Antibody Fv design against an addiction module component

The starting design is an antibody Fv that sits along a helical stretch near the N terminus of its target, an addiction module component from Prolixibacter denitrificans. Nothing here is measured: the structures are predicted, and each outcome comes from comparing how the modelled interfaces score.

Target: MNISLMKKIVREVDKNQIPESFLKGRTIESEADLSAVVESYRETVGTVKSVKSDEDLNKDIQEWAAKGSDK

Starting design: VH: QVQLPESGPRLVKPSETLSLTCSVSGESITYFNVQWTWIRQHPGKGLEWIGNINRNGNTNYSPSLKTRLTISIDTSKNQFYLRLNSATAADTAVYYCARALSVYADDEYYPGDMLVWGQGTTVTVSS VL: DIVMTQSPLSLPVTPGEPASISCRSSQSLQHSEGDSLLDWYLQKPGQSPQLLIYLASTRESGVPDRFSGSGSGTYFTLKISRVEAEDVGVYYCMQALQIPLTFGQGTKVEIK

Predicted starting complex, target first:
């Protein structure tokens, strides 16, 4: 993962308050992919329902944040 | 909308411990990818990074302060703390807490940029 | 530690004129993929610092386009194309490559 792209991803995720559960299973390899994920999240905010407990969401966030360490 | 008020004593005597609290409001301190950061600004010398802590309690310390420095976090209070032992006049500064977004890639830590800063609190170390 | 050196330390300006601040690092700030991990912060009088530029040249959200960053490796420049009264304060460069994070000495920009 390019560090430049990662710095932009974490900013957009933070700015839009995107939960890690929404990011799970998505691939972001470009700024265009990032824009598509952000738009998809914004379109579904009123209808999105988390199926995970707070503990499960915390675990998902840690896995996303540590994705280089999961090799 | 995240705010980071600093609090603690304004006057500390030499050899005593400097202790500060950063209260995080507007979000949970357990929000992911955040490095909760302390920075200070010396009279006439500018900015110095002190250290950080993540939601799991993992810390990074400035080597120049490491032997006197403890940064801790209490997620139930939504706060993180600075403790600097054996204070001297050289520790007189404005102390800021800051919210930094970090990047982990390829098993390496990359320090975060400080996007949100507290208002700062002045600590004077004087006899 | 990476030493950051700014020039000039004091920069009196007239509104509407350009301004330029340089920053040198004691080691390359270039990450292996080519990006230089250099931030610029502005501290306006009586305020906390605020991030202007990251990755040497990328403006943080909400920062006016009259601010531009350039440079790579060990030499970096912040330019203000047309200084406004609200741009006064102390500008700091900071390396974001390694711990401890280190700042330049600051450049005080003020209206002359």
């Amino acid at each position: 993962m390019n560090i430049s792209l990662m710095k932009k991803i974490v900013r957009e995720v933070d700015k839009n308050q995107i939960p890690e559960s929404f990011l799970k299973g998505r691939t972001i390899e470009s700024e265009a992919d990032l824009s598509a994920v952000v738009e998809s999240y914004r379109e579904t905010v009123g209808t999105v329902k988390s199926v995970k407990s707070d503990e499960d969401l915390n675990k998902d966030i840690q896995e996303w944040a540590a994705k280089g360490s999961d090799k | 909308q995240v705010q980071l008020p600093e609090s603690g004593p304004r006057l500390v005597k030499p050899s005593e411990t400097l202790s500060l609290t950063c209260s995080v409001s507007g979000e949970s301190i357990t929000y992911f990818n955040v490095q909760w950061t302390w920075i200070r600004q010396h009279p006439g010398k500018g900015l110095e990074w002190i250290g950080n802590i993540n939601r799991n309690g993992n810390t990074n310390y400035s080597p120049s302060l490491k032997t006197r420095l403890t940064i801790s976090i209490d997620t139930s209070k939504n706060q993180f703390y600075l403790r600097l032992n054996s204070a001297t006049a050289a520790d007189t500064a404005v102390y800021y807490c800051a919210r930094a977004l970090s990047v982990y890639a390829d098993d390496e830590y990359y320090p975060g940029d400080m996007l949100v800063w507290g208002q700062g609190t002045t600590v004077t170390v004087s006899s | 530690d990476i030493v950051m050196t700014q020039s000039p330390l004091s920069l009196p300006v007239t509104p509407g004129e350009p301004a330029s601040i340089s920053c040198r690092s004691s080691q390359s700030l270039q990450h292996s993929e080519g990006d230089s991990l250099l931030d610029w912060y502005l501290q306006k009088p009586g305020q906390s610092p605020q991030l202007l530029i990251y990755l040497a040249s990328t403006r943080e959200s909400g920062v006016p386009d009259r601010f531009s960053g350039s440079g790579s490796g060990t030499y970096f420049t912040l330019k203000i194309s047309r200084v406004e009264a609200e741009d006064v304060g102390v500008y700091y460069c900071m390396q974001a490559l390694q711990i401890p994070l280190t700042f330049g000495q600051g450049t005080k920009v003020e209206i002359k």

HC and LC mark the antibody's heavy and light chains, each numbered sequentially; residues without either label belong to the target.

CDR-H3 supplies a hydrophobic core, with HC Leu101 against Val10, Arg11 and Asp14, and HC Val103 against Met6 and Lys7. Salt bridges join HC Arg99 to Asp14, HC Asp113 to Lys7 and Arg11, and LC Glu60 to Arg11. CDR-L1 covers Ile3 and Ser4. Each trial modifies the baseline, the best design so far, which changes only when a variant scores above it.

1. HC p.Leu101Asn + LC p.Leu55Tyr scores below the baseline. HC Leu101 rests on Val10, Arg11 and Asp14, and LC Leu55 on Ser4 and Lys7, but the variant has no reliable placement. Lost hydrophobic packing at the first site or crowding at the second could be responsible.

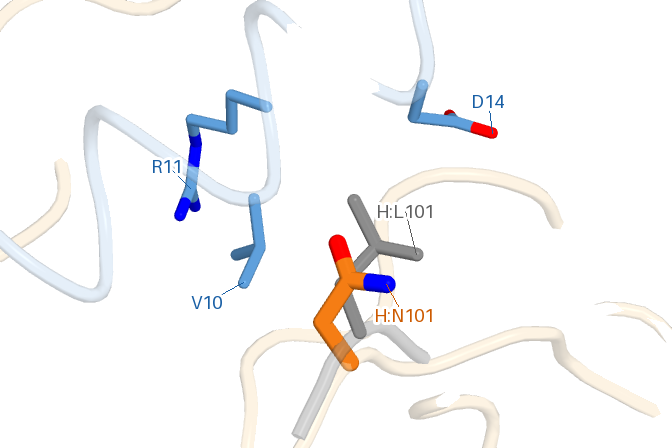
HC p.Leu101Asn overlaid on the earlier pose, with the old side chain gray, the new one orange, and target Val10, Arg11 and Asp14 blue. In every panel, a dashed line is a polar contact in that particular model; the discussion ignores those that don't recur across predictions.

2. HC p.Leu101Asp + HC p.Val103Ile also falls below the baseline. Both core residues change, and the model cannot settle on a pose. Aspartate would put negative charge beside Val10 and Asp14, while isoleucine adds bulk against Met6 and Lys7; their effects cannot be separated.

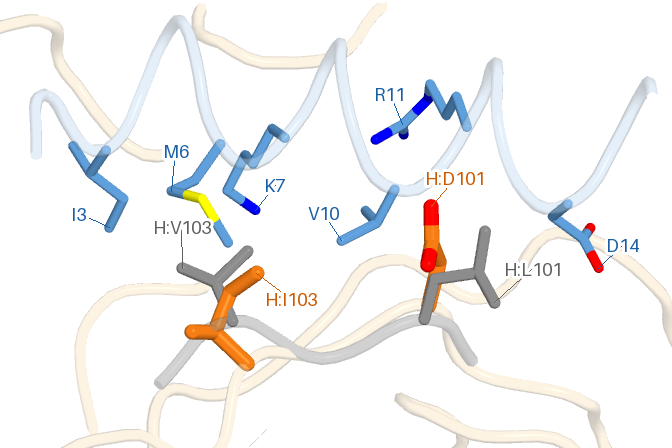
HC p.Leu101Asp + HC p.Val103Ile overlaid on the earlier pose, near Met6, Lys7, Val10 and Asp14.

3. With HC p.Glu27Leu + HC p.Leu101Trp + LC p.Glu60Tyr, the design scores lower, again without a trustworthy pose. The replacements remove a like charge near Asp14, enlarge a core side chain and give up a bridge to Arg11. Polar, charged and bulky substitutes for HC Leu101 have now all accompanied losses, suggesting that leucine's size and hydrophobicity matter, though none is tested alone.

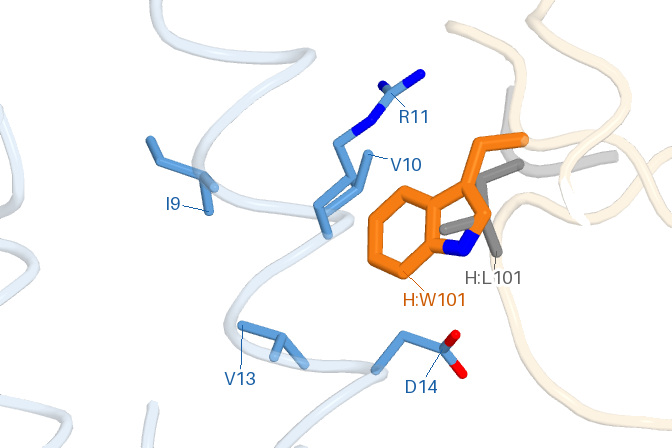
HC p.Leu101Trp overlaid on the earlier pose, beside Val10, Arg11 and Asp14.

4. HC p.Phe32Leu + HC p.Asp107Tyr + LC p.Glu60Tyr comes in below the baseline. Beforehand, HC Phe32 lies against Val13 and Trp64, LC Glu60 pairs with Arg11, and HC Asp107 has no stable partner. The variant's placement is too uncertain to show which change hurts.

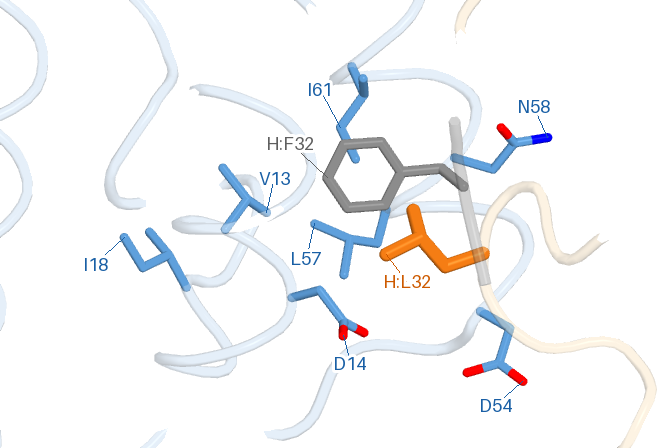
HC p.Phe32Leu with Val13, Asp14, Ile18 and Ile61.

5. HC p.Phe32Leu + HC p.Leu115Pro scores about level with the baseline. The pose moves, and HC Leu32 meets Gln62 instead of Val13 and Trp64, while proline preserves the packing on Arg11. HC Val103 gains Ile3 and Val10, but HC Asp113 loses its bridge to Arg11, so gains and losses may cancel.

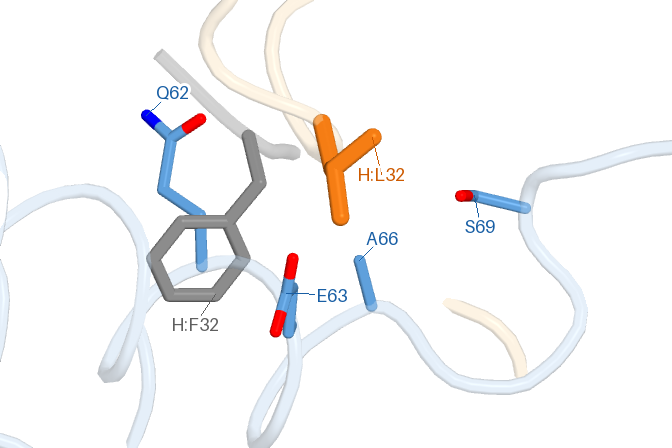
HC p.Phe32Leu near Gln62 and Glu63, with the old binder overlaid on the new pose.

6. HC p.Asp106Glu leaves the score essentially unchanged. The aspartate has no consistent contact, and the longer glutamate only grazes Met1, Asn2 and Asp60. A new backbone hydrogen bond from HC Ser102 to Trp64 brings no evident benefit.

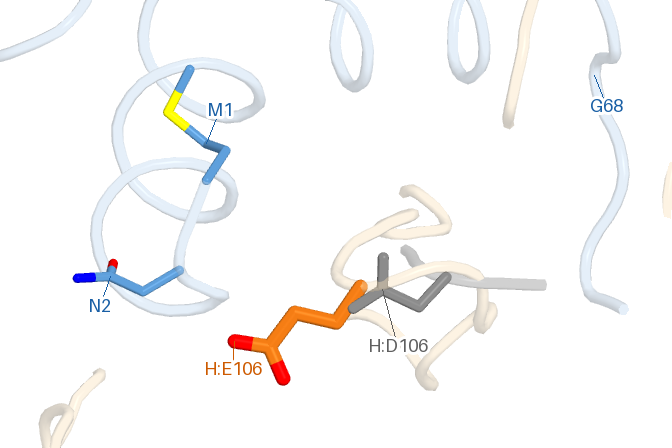
HC p.Asp106Glu beside Met1 and Asn2.

7. HC p.Arg55Lys + LC p.Asp35Thr roughly ties with the baseline. Neither basic residue engages the target steadily, and threonine sits against Ser4 as aspartate does. HC Ala105 picks up Ile3 while LC Tyr54 lets go of Lys7.

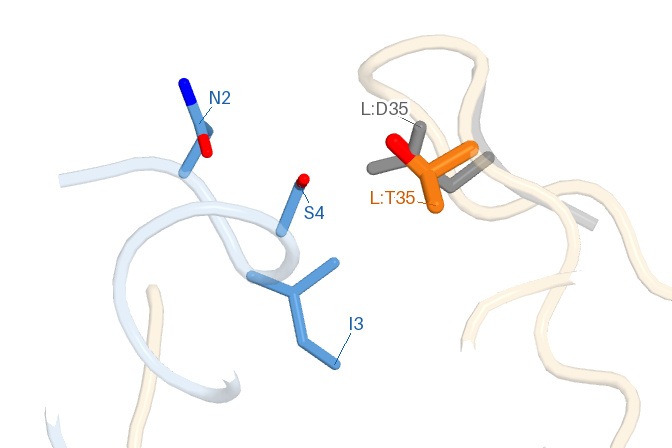
LC p.Asp35Thr beside Asn2, Ile3 and Ser4.

8. LC p.Asp35Asn scores above the baseline and is carried forward. Aspartate packs against Ser4, whereas asparagine only brushes Ile3 and Ser4. Elsewhere, HC Tyr31 gains a hydrogen bond to the Ile18 backbone, and HC Val103 reaches Ile3 and Val10. The amide may let the whole Fv seat better. Losing the charge is probably not the full explanation, since neutral threonine, albeit paired with another replacement, brings no gain.

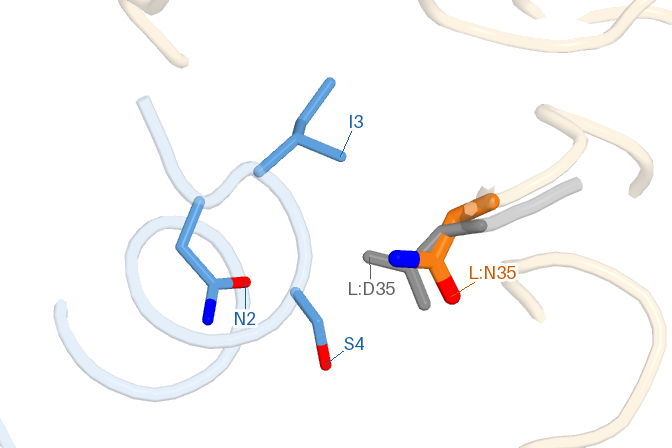
LC p.Asp35Asn beside Asn2, Ile3 and Ser4.

9. HC p.Arg99Tyr + LC p.Glu33Asp + LC p.Leu37Arg lands far below the baseline, with no dependable pose. Tyrosine cannot reproduce the salt bridge from HC Arg99 to Asp14. LC Glu33, next to Asn2 and Ile3, is shortened, and arginine replaces a leucine that covers Ile3. The lost bridge and the new charge near a hydrophobic patch are both plausible causes.

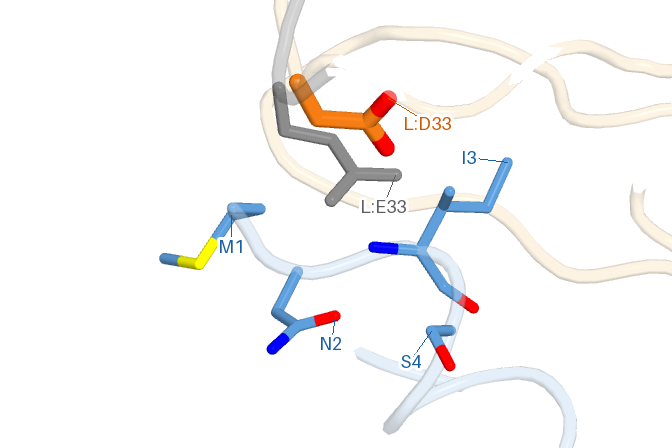
LC p.Glu33Asp overlaid on the earlier pose, near Asn2 and Ile3.

10. For HC p.Leu115Met + LC p.Glu60Ile, the score drops below the baseline. Both original residues hold Arg11, one by packing and one by charge. Changing them together may disturb that site, but the variant cannot be placed well enough to tell.

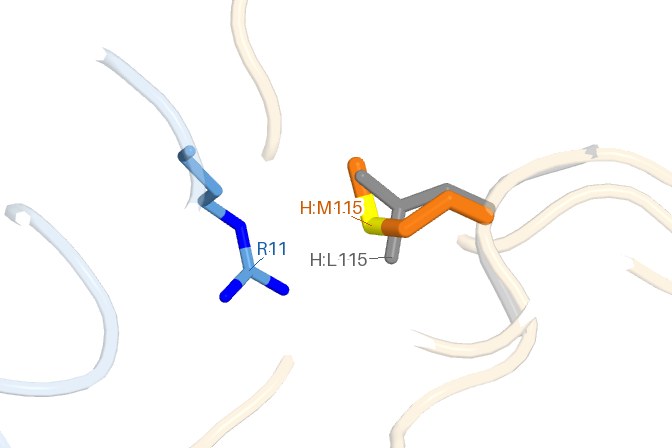
HC p.Leu115Met overlaid on the earlier pose, beside Arg11.

11. HC p.Val34Ile + HC p.Ala105Asp scores higher and becomes the baseline. HC position 34 has no steady target contact with either residue, and HC Asp105 lies against Met1 as the alanine does. HC Asp106 actually loses its packing and hydrogen bond with Met1. The contacts do not explain the gain, and neither replacement can take the credit alone.

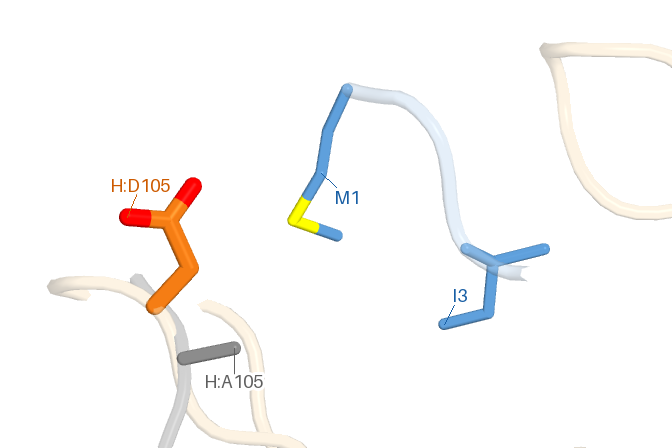
HC p.Ala105Asp near Met1 and Ile3.

12. LC p.Glu33Asp scores on a par with the baseline. The hydrogen bond to the Ile3 backbone survives, while packing moves from Asn2 to Ile3. Either acid appears to serve, which points toward the other two replacements in trial 9, although the baseline has since changed.

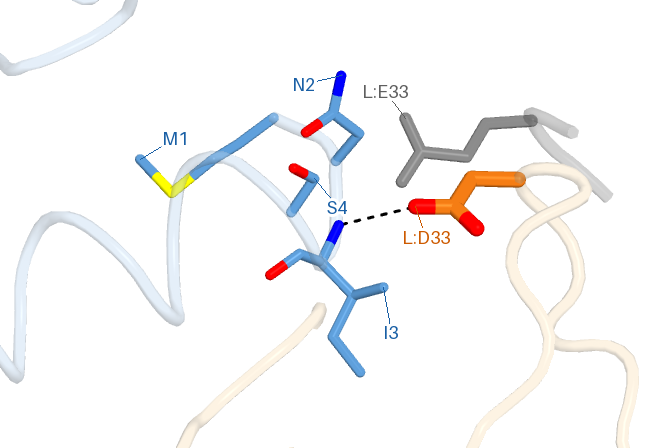
LC p.Glu33Asp beside Asn2, Ile3 and Ser4.

13. HC p.Tyr31Arg + HC p.Tyr110Gln + LC p.Glu60Asp rises above the baseline, and all three are kept. HC Arg31 retains tyrosine's hydrogen bond to the Ile18 backbone and trades its other contacts for a salt bridge with Asp14. HC Gln110 keeps Ile3 but releases Met1, and LC Asp60 still pairs with Arg11.

As the pose shifts, HC Tyr104 meets Met6, the HC Pro111 backbone hydrogen-bonds to Lys7, and HC Glu27 is no longer close to Asp14. Against this, HC Asp113 loses Arg11 and HC Asp105 approaches the like-charged Glu20. Better charge matching around Asp14 is a reasonable explanation, but the gain belongs to the set.

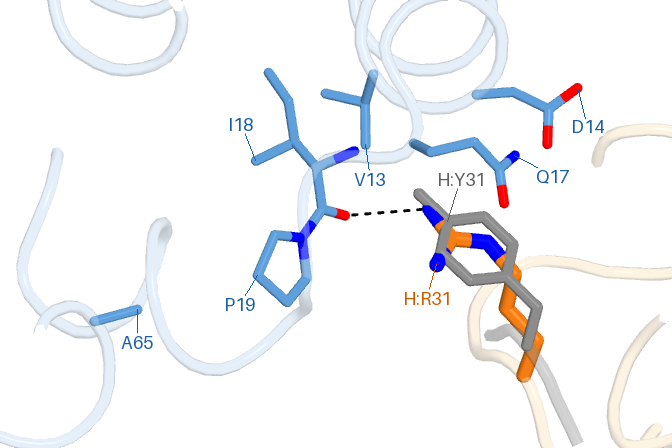
HC p.Tyr31Arg with Val13, Asp14, Gln17 and Ile18.

14. HC p.Asn56Ser + HC p.Tyr109Ile scores below the baseline. Neither position contacts the target consistently, before or after, and HC Asp105 even moves clear of Glu20. The contacts leave the loss unexplained.

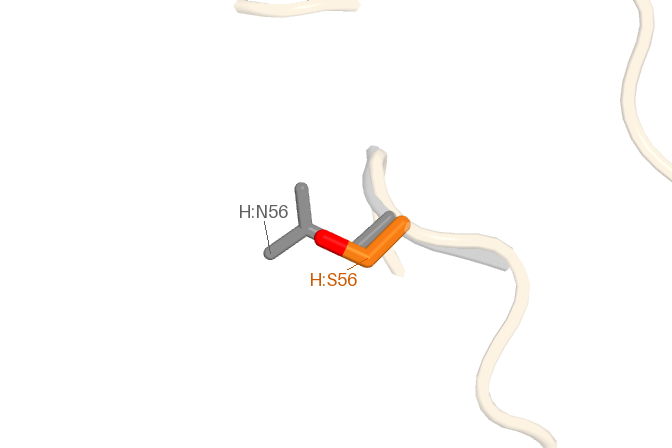
HC p.Asn56Ser, with the old binder overlaid on the new pose and no target residue close enough to draw.

15. HC p.Asp105Val puts the design below the baseline. Valine removes the like charge near Glu20 but makes only glancing contact with Ile3. The pose changes, and HC Tyr104 loses Met6 while HC Pro111 and LC Leu37 lose Lys7. Aspartate may support a CDR-H3 shape that branched, hydrophobic valine does not, so an apparent repulsion is not always worth removing.

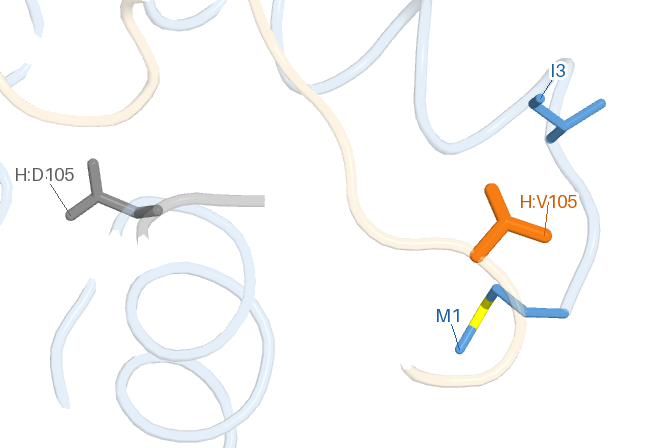
HC p.Asp105Val near Met1 and Ile3, with the old binder overlaid on the new pose.

16. HC p.Asn56Ser alone scores much the same as the baseline. Neither side chain has a steady target partner. The loss in trial 14 therefore probably comes from HC p.Tyr109Ile, alone or in combination, perhaps through an effect on loop shape.

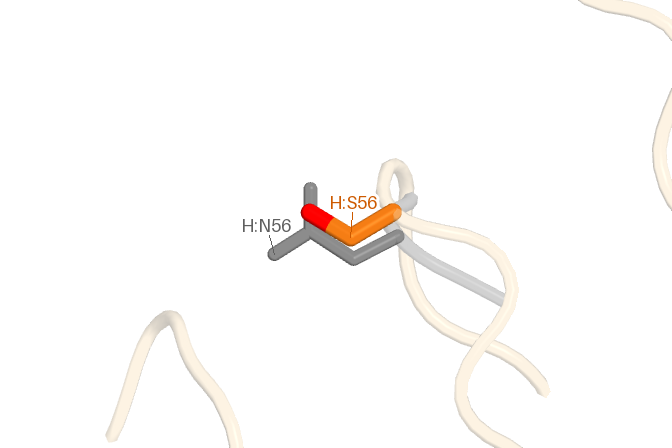
HC p.Asn56Ser, with no target residue close enough to draw.

17. LC p.Asp60Leu makes no clear difference to the score. Leucine packs against Arg11 in place of the salt bridge, and LC Ser61 gains a hydrogen bond to Lys15. Arginine's long side chain offers nonpolar surface as well as charge, so the earlier losses involving LC position 60 cannot simply be blamed on the missing acid.

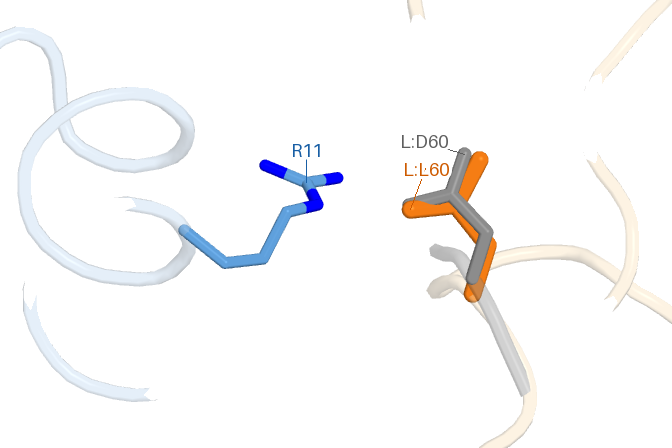
LC p.Asp60Leu beside Arg11.

The best design comes from trial 13 and carries HC p.Tyr31Arg + HC p.Val34Ile + HC p.Ala105Asp + HC p.Tyr110Gln + LC p.Asp35Asn + LC p.Glu60Asp. It scores far above the start, although its predicted interface is only moderately confident.

Final design: VH: QVQLPESGPRLVKPSETLSLTCSVSGESITRFNIQWTWIRQHPGKGLEWIGNINRNGNTNYSPSLKTRLTISIDTSKNQFYLRLNSATAADTAVYYCARALSVYDDDEYQPGDMLVWGQGTTVTVSS VL: DIVMTQSPLSLPVTPGEPASISCRSSQSLQHSEGNSLLDWYLQKPGQSPQLLIYLASTRDSGVPDRFSGSGSGTYFTLKISRVEAEDVGVYYCMQALQIPLTFGQGTKVEIK

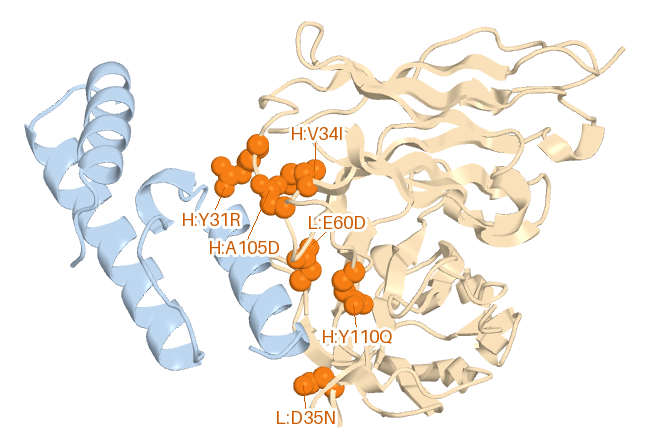
The final complex, with the target pale blue, the binder pale orange and side chains that differ from the start as orange spheres.

The predictions favor hydrophobic cover along the target helix: HC Leu101 on Val10 and Arg11, HC Val103 on Ile3, Met6 and Lys7, and LC Leu37 and LC Leu55 around Lys7. Complementary charges border this core, with HC Arg31 and HC Arg99 at Asp14, HC Arg55 at Glu20, and HC Asp113 at Lys7. At Ser4, they favor the amide of LC Asn35, which forms a hydrogen bond in the final model. Arg11 accepts either aspartate or leucine at LC position 60, and LC position 33 accepts either acid.

The predictions argue most directly against valine at HC position 105. They also discourage replacing HC Leu101, HC Arg99, HC Tyr109 or LC Leu37, though that evidence comes only from combined replacements.